Reviewing minibinder variants against 4-carboxymuconolactone decarboxylase

A lone tryptophan, set among glutamates on a helix near the amino terminus, marks this site on 4-carboxymuconolactone decarboxylase from Bacillota. A 90-residue minibinder meets the site with its second and third helices. All structures and binding effects here are computed, and none was measured.

Target sequence: MTNERYERGWEKLLEVDGDGGQRVMDSLSDIAPDLGKYIIEFTFGDIYSRDGLDLRQRELIAIASLTTQGGCEAQLNVHINAGLNVGLTAGEIVEALIQCAPYTGFPRVLNAVFEAKRIFKERHLI

Starting binder: SNNGANLTPEERAMIEHLIRVAKRKIAKLQAKLERTKGELVEVKAALEAAGGDKDPALRKERKRLQDIIINLKIHIKSVQNALRYLQDLL

Co-folded model of the target and the binder:
Amino acid sequence: MTNERYERGWEKLLEVDGDGGQRVMDSLSDIAPDLGKYIIEFTFGDIYSRDGLDLRQRELIAIASLTTQGGCEAQLNVHINAGLNVGLTAGEIVEALIQCAPYTGFPRVLNAVFEAKRIFKERHLI
Amino acid sequence: SNNGANLTPEERAMIEHLIRVAKRKIAKLQAKLERTKGELVEVKAALEAAGGDKDPALRKERKRLQDIIINLKIHIKSVQNALRYLQDLL
């Protein structure tokens, strides 16, 4: 079943992540399909679709939040890739990670920098 | 694989909408890719006029544009994958 939030969420997810939304739905379909629906509707249909910040700004915030939380490397990978998709440079992403250091400390920032490095090497940016 | 006989009218309409959205996004990304390639040509010409790779600011701009082109190509391919998946559902 679909609704306006779901459709808007899918559109936003295509814009940010390309085929990532369908991969999430496929991976959750046999165990927690409603979780996938909540992610699409709430995160992308509602939050990412608000006025006031553009997608580059939203991805910088997502990256900083996941870095600071720690233990979120899989989701950090998703959002670093999304940041590059929506026009952040590798340098801008590294600066965002460095900006986190005064507030979360070096271990969480280093974990995030090494995840970013892996992505940049995969894309041949470094 | 899927076939159209299993889709409700509402499901078919949503899939067709998302196909149109994906096609529009691909077109926008391709246009940005072409503009970025044009900018890269200009920066390369400016570097040649300045005696090759001697201007640090122009070298930095060339790298920035090259990276944007890489990221655009990856993003386009990802949306093309999504488009093919959606088309296969019909």

Every change is made in the binder. Each variant is built on and compared with the reference, the best design so far, which is initially the starting binder.

Met14→Gln replaces a second-helix methionine lying against target Thr2, Tyr6 and Glu7. The predicted effect is neutral. Glutamine keeps Thr2 and Glu7 but leaves Tyr6, suggesting that this contact matters little.

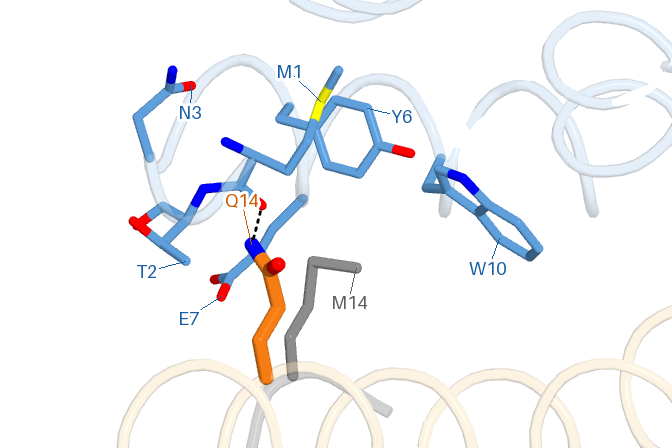
Met14→Gln near target Thr2, Tyr6 and Glu7, with the old side chain gray, the new one orange and the target blue. Dashes in these pictures mark polar contacts in a single prediction; only those that persist from model to model count as bonds in the text.

His17→Ser removes a histidine that hydrogen-bonds to target Glu11. The variant ranks about level. Serine only grazes target Glu7, so the bond appears dispensable.

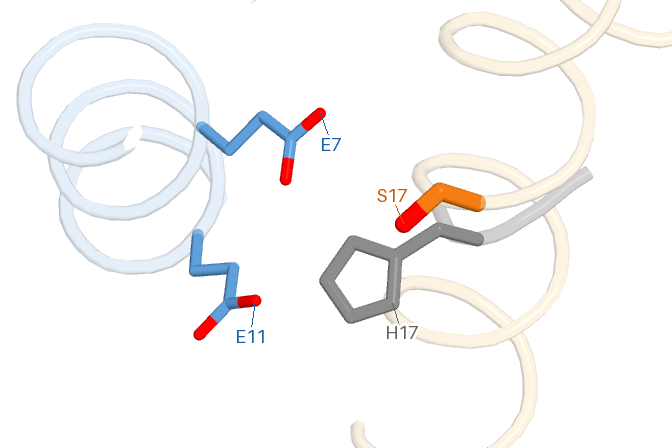
His17→Ser with target Glu7 and Glu11.

Ala5→Gly/Ala82→Val alters a first-helix alanine with no lasting target contact and a third-helix alanine resting on target Asp19. Predicted affinity holds steady. Gly5 stays disengaged, while Val82 reaches target Leu14 and Gln22 as well as Asp19, so a small branched side chain seems to fit.

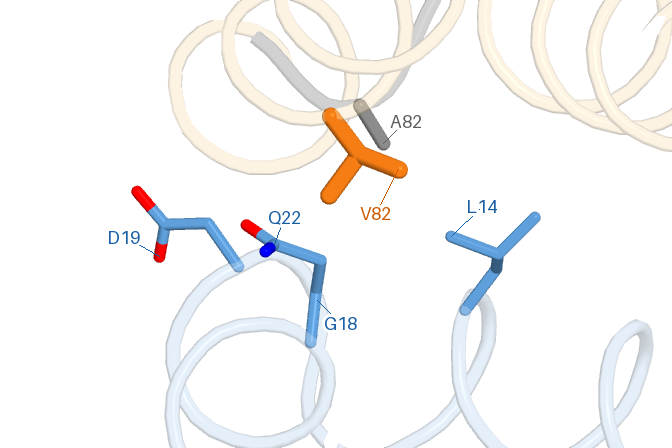
Ala82→Val with target Leu14, Asp19 and Gln22.

Tyr85→Phe takes the hydroxyl from a residue that touches target Gln22 and hydrogen-bonds to Asp26. This is expected neither to help nor to hurt. The ring stays on Gln22, and the lost bond probably contributes little.

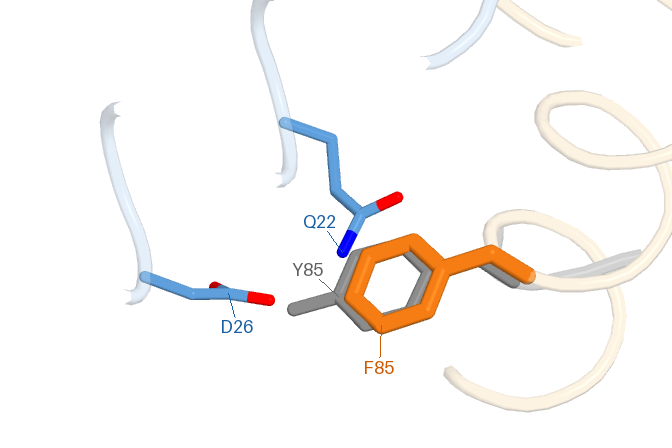
Tyr85→Phe with target Gln22 and Asp26.

Ile74→Leu reshapes the side chain lying against target Arg123. The ranking hardly moves. Leucine makes the same contact, apparently serving equally well.

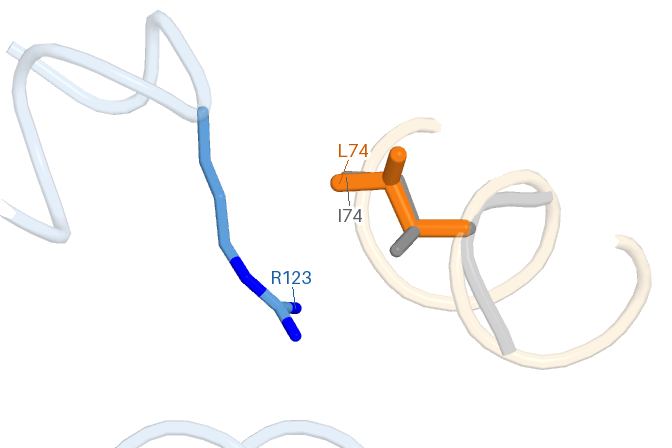
Ile74→Leu with target Arg123.

Ala82→Glu puts an acid in place of the alanine on target Asp19. The result is a large predicted loss. Glutamate contacts target Leu14 and Asp19, and binder Tyr85 loses its bond to target Asp26. Repulsion between Glu82 and Asp19 is a likely cause.

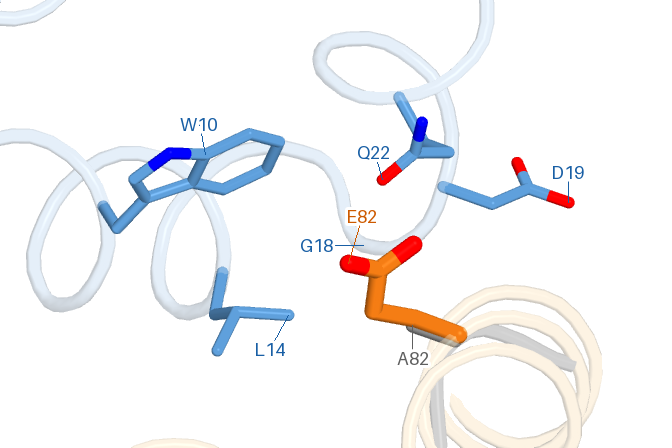
Ala82→Glu with target Leu14, Asp19 and Gln22.

Asn71→Asp/Ala82→Tyr changes that alanine along with a third-helix asparagine that touches target Leu84 and Leu125 and hydrogen-bonds to Arg123. The pair ranks far worse. The binder cannot be placed reliably, so contacts offer no explanation. Tyrosine may be too bulky, but this variant cannot separate the changes.

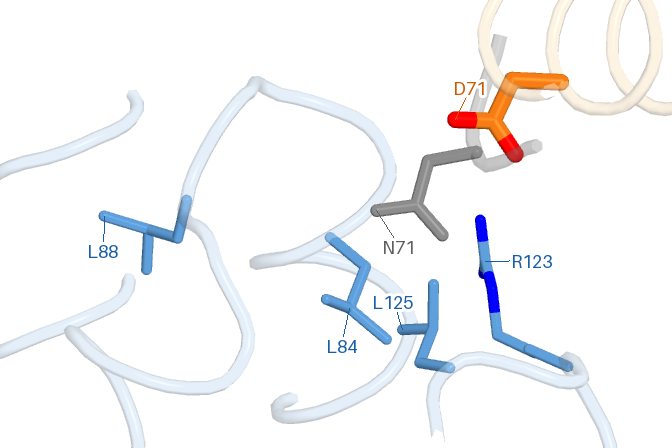
Asn71→Asp with target Leu84, Arg123 and Leu125.

Asn71→Leu makes the same asparagine, beside the target's leucines and Arg123, nonpolar. Predicted affinity is essentially unchanged. Leucine keeps target Leu84 and Leu125 but gives up the Arg123 bond, perhaps compensating through hydrophobic contact.

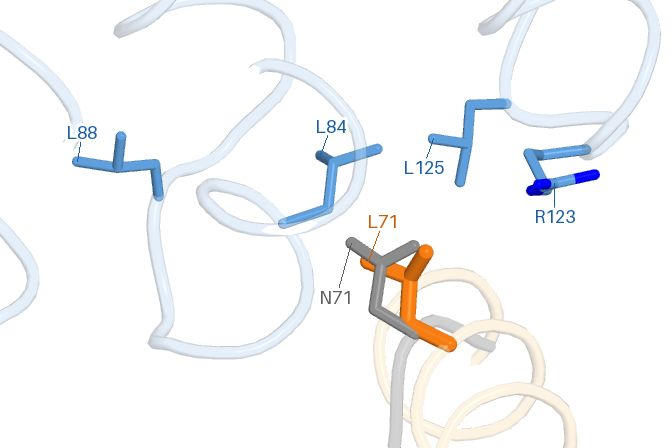
Asn71→Leu with target Leu84, Arg123 and Leu125.

Asn71→Asp, now alone, swaps the amide bonded to target Arg123 for a carboxylate. Predicted affinity increases, and this variant becomes the reference. Aspartate stays against target Leu125 and forms a salt bridge with Arg123, while binder His17 gains a hydrogen bond to target Glu7. Either may contribute. The result also points to Tyr82 as the trouble in the earlier pair.

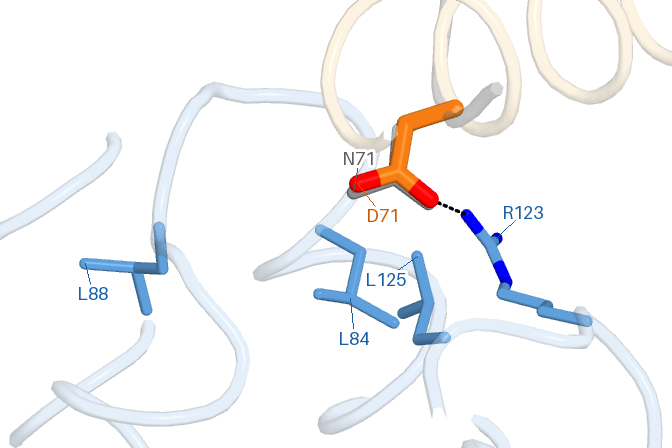
Asn71→Asp with target Leu84, Leu88, Arg123 and Leu125.

Ile74→Asp/Asn81→Gly replaces the isoleucine on target Arg123 and an asparagine hydrogen-bonded to target Asp19. The predicted effect is negative. Asp74 forms a salt bridge with Arg123, but Gly81 leaves Asp19 and merely brushes target Gln22. The lost bond, the lost hydrophobic surface or glycine's tendency to loosen helices could each be responsible.

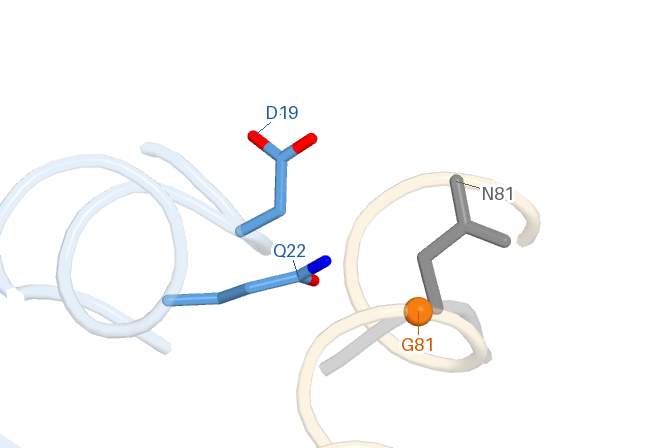
Asn81→Gly with target Asp19 and Gln22.

Lys25→Val shortens a second-helix lysine that lies against target Glu15 in the reference. It brings a predicted gain and joins Asp71 in the new reference. Valine touches target Leu14 as well as Glu15, and binder Leu18 and Val21 make new contacts with target Trp10. The smaller, nonpolar residue plausibly lets this helix settle onto the target's hydrophobic patch.

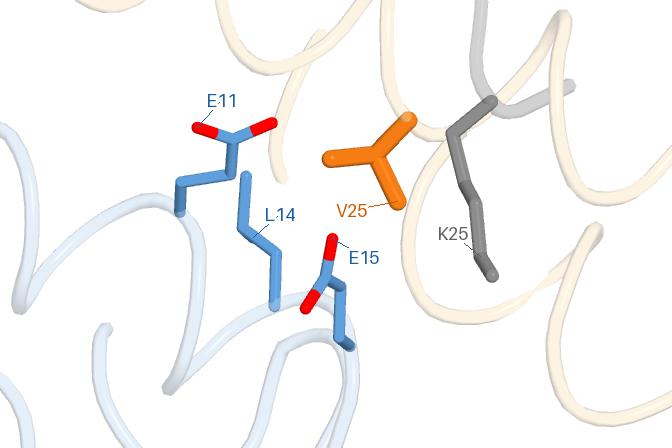
Lys25→Val with target Glu11, Leu14 and Glu15.

Asp71→Val removes the acid that pairs with target Arg123 and now touches both Leu84 and Leu125. The variant ranks alongside the reference. Valine keeps both leucines without the salt bridge, suggesting that nonpolar contact can stand in for charge here.

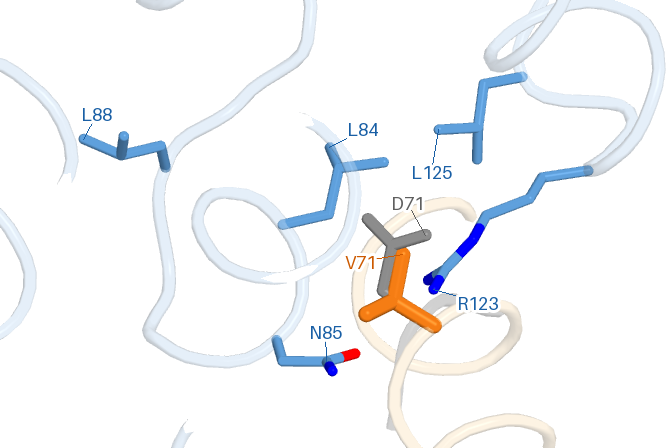
Asp71→Val with target Leu84, Arg123 and Leu125.

Met14→Gln returns in a setting where the methionine touches only target Thr2. Again there is no clear predicted effect. Glutamine shifts to target Met1, consistent with an undemanding edge of the interface.

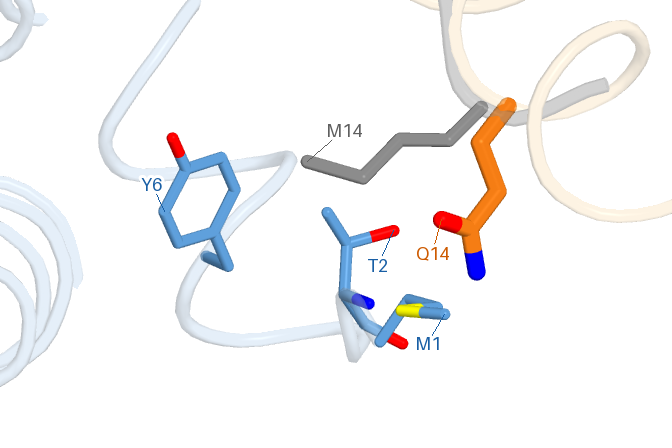
Met14→Gln with target Met1, Thr2 and Tyr6.

Leu18→Lys/Asp71→Asn replaces a leucine lying on target Tyr6 and Trp10 and reverts the aspartate paired with target Arg123. Together they are expected to help, and both enter the reference. Lys18 retains the side-chain contact and backbone hydrogen bond with Trp10 and now hydrogen-bonds to Tyr6. Asn71 trades the salt bridge for a hydrogen bond. Since aspartate ranked better than asparagine earlier, lysine is the likelier contributor, though it is not tested alone.

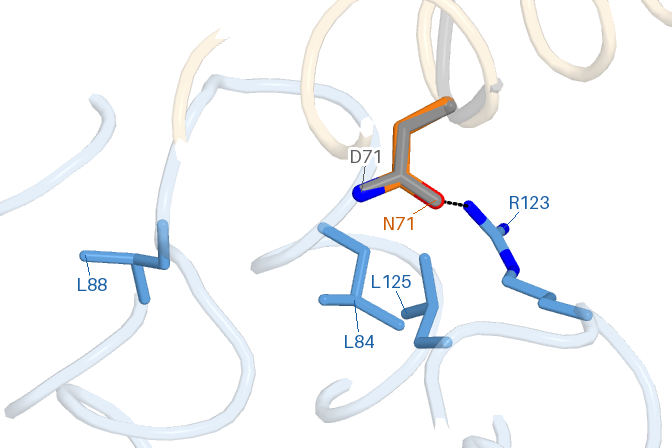
Asp71→Asn with target Leu84, Arg123 and Leu125.

Arg24→Asn changes a second-helix arginine that forms a salt bridge with target Glu11. Predicted affinity stays about the same. Asparagine makes no persistent target contact, so the bridge seems to add little, as is common for charge pairs exposed to water.

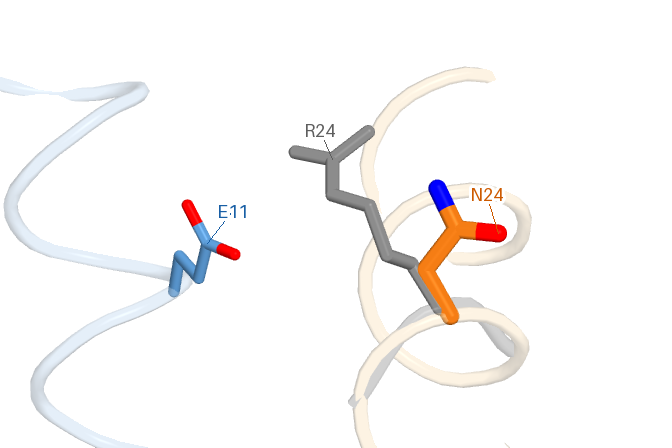
Arg24→Asn with target Glu11.

Met14→Ala trims the methionine on target Thr2 to a methyl group. Neither gain nor loss is predicted. Alanine scarcely reaches Thr2, further evidence that a long side chain is optional here.

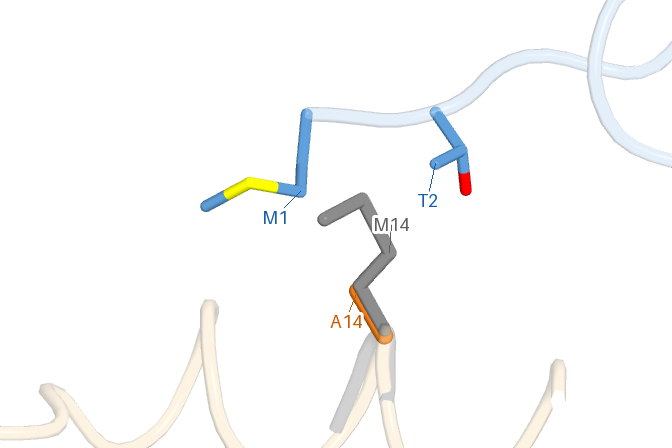
Met14→Ala with target Met1 and Thr2.

Glu10→Tyr places a ring early in the second helix, where the glutamate has no stable target contact. The ranking is much as before. Tyrosine meets target Met1, but a chain end may be too mobile to reward the contact.

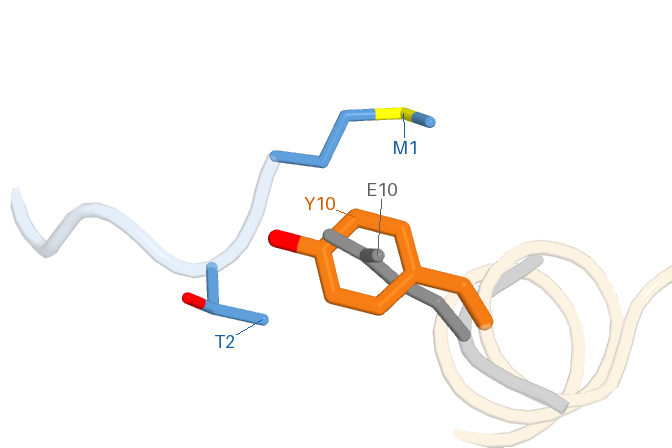
Glu10→Tyr with target Met1 and Thr2.

His17→Arg/Ala22→Trp enlarges a histidine on target Glu7 and an alanine just within reach of target Trp10 and Leu14. Predicted affinity decreases. Arg17 forms a salt bridge with Glu7, and Trp22 lies against Trp10 and Leu14. However, binder Lys18 loses its hydrogen bonds to target Tyr6 and Trp10, and binder Val21 also leaves Trp10. The added ring may crowd out that arrangement, although neither change is isolated.

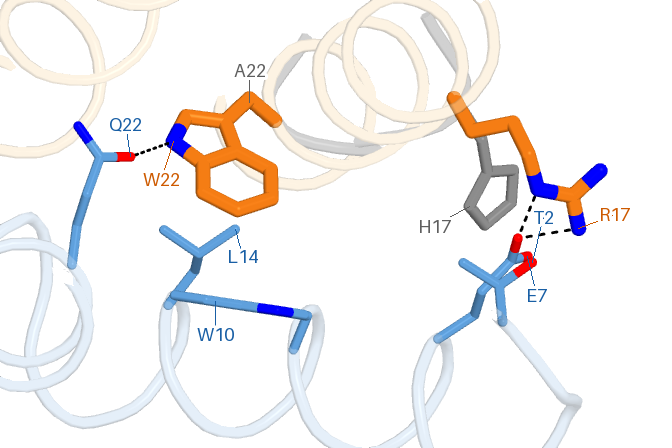
His17→Arg/Ala22→Trp with target Glu7, Trp10 and Leu14.

Lys18→Met removes the charge from the residue that lies on target Trp10 and hydrogen-bonds to Tyr6. The predicted effect is negligible, and the reference stands. Methionine loses the Tyr6 bond but keeps both interactions with Trp10, suggesting that a long, flexible chain against the ring matters more than a charged tip.

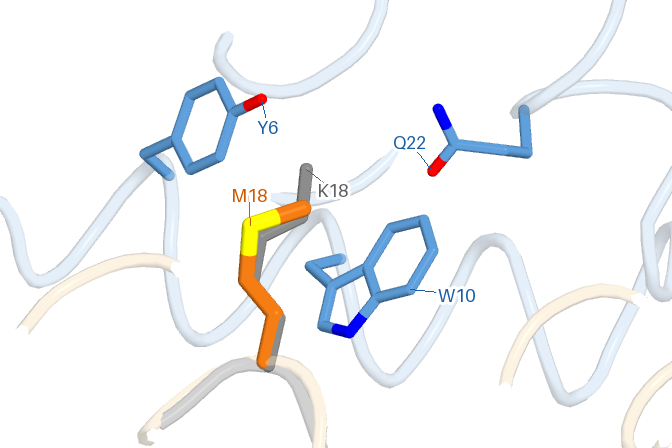
Lys18→Met with target Tyr6, Trp10 and Gln22.

The best design overall is Leu18→Lys/Lys25→Val, with position 71 back at its original asparagine. It ranks far better than the start, and its interface is predicted with confidence.

Final binder: SNNGANLTPEERAMIEHKIRVAKRVIAKLQAKLERTKGELVEVKAALEAAGGDKDPALRKERKRLQDIIINLKIHIKSVQNALRYLQDLL

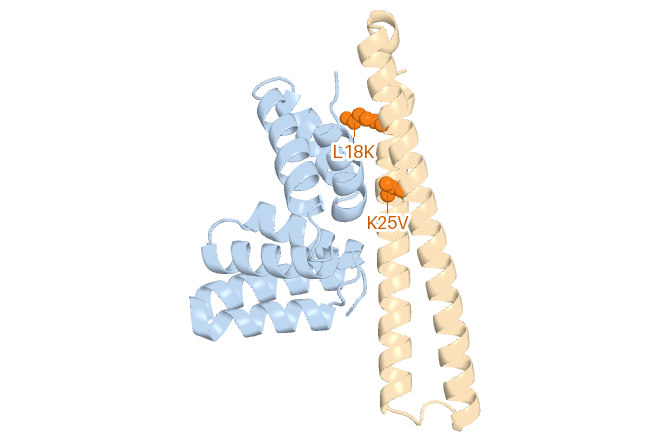
The final complex, with the target pale blue, the binder pale orange and the side chains of Leu18→Lys/Lys25→Val as orange spheres.

The predictions favor a binder whose second helix fits closely over target Trp10 and Leu14. That means a long, unbranched residue such as lysine or methionine at binder position 18, valine at 21 and 25, and probably a small residue at 22. Binder positions 10, 14 and 24 tolerate the substitutions tried, as 17 does serine, so individual polar contacts with target Glu11 look optional.

On the third helix, binder position 71 accepts asparagine, aspartate, leucine or valine beside target Leu84, Arg123 and Leu125, with aspartate preferred to asparagine in the starting context. Isoleucine or leucine suits 74, alanine or valine suits 82, and tyrosine or phenylalanine suits 85. Binder His75 and Ser78 hydrogen-bond to the target backbone in the model, but their importance is untested. The predictions argue most strongly against an acid, and probably a large ring, at 82 next to target Asp19. They also disfavor combining aspartate at 74 with glycine at 81, or arginine at 17 with tryptophan at 22, even though both pairs add a salt bridge.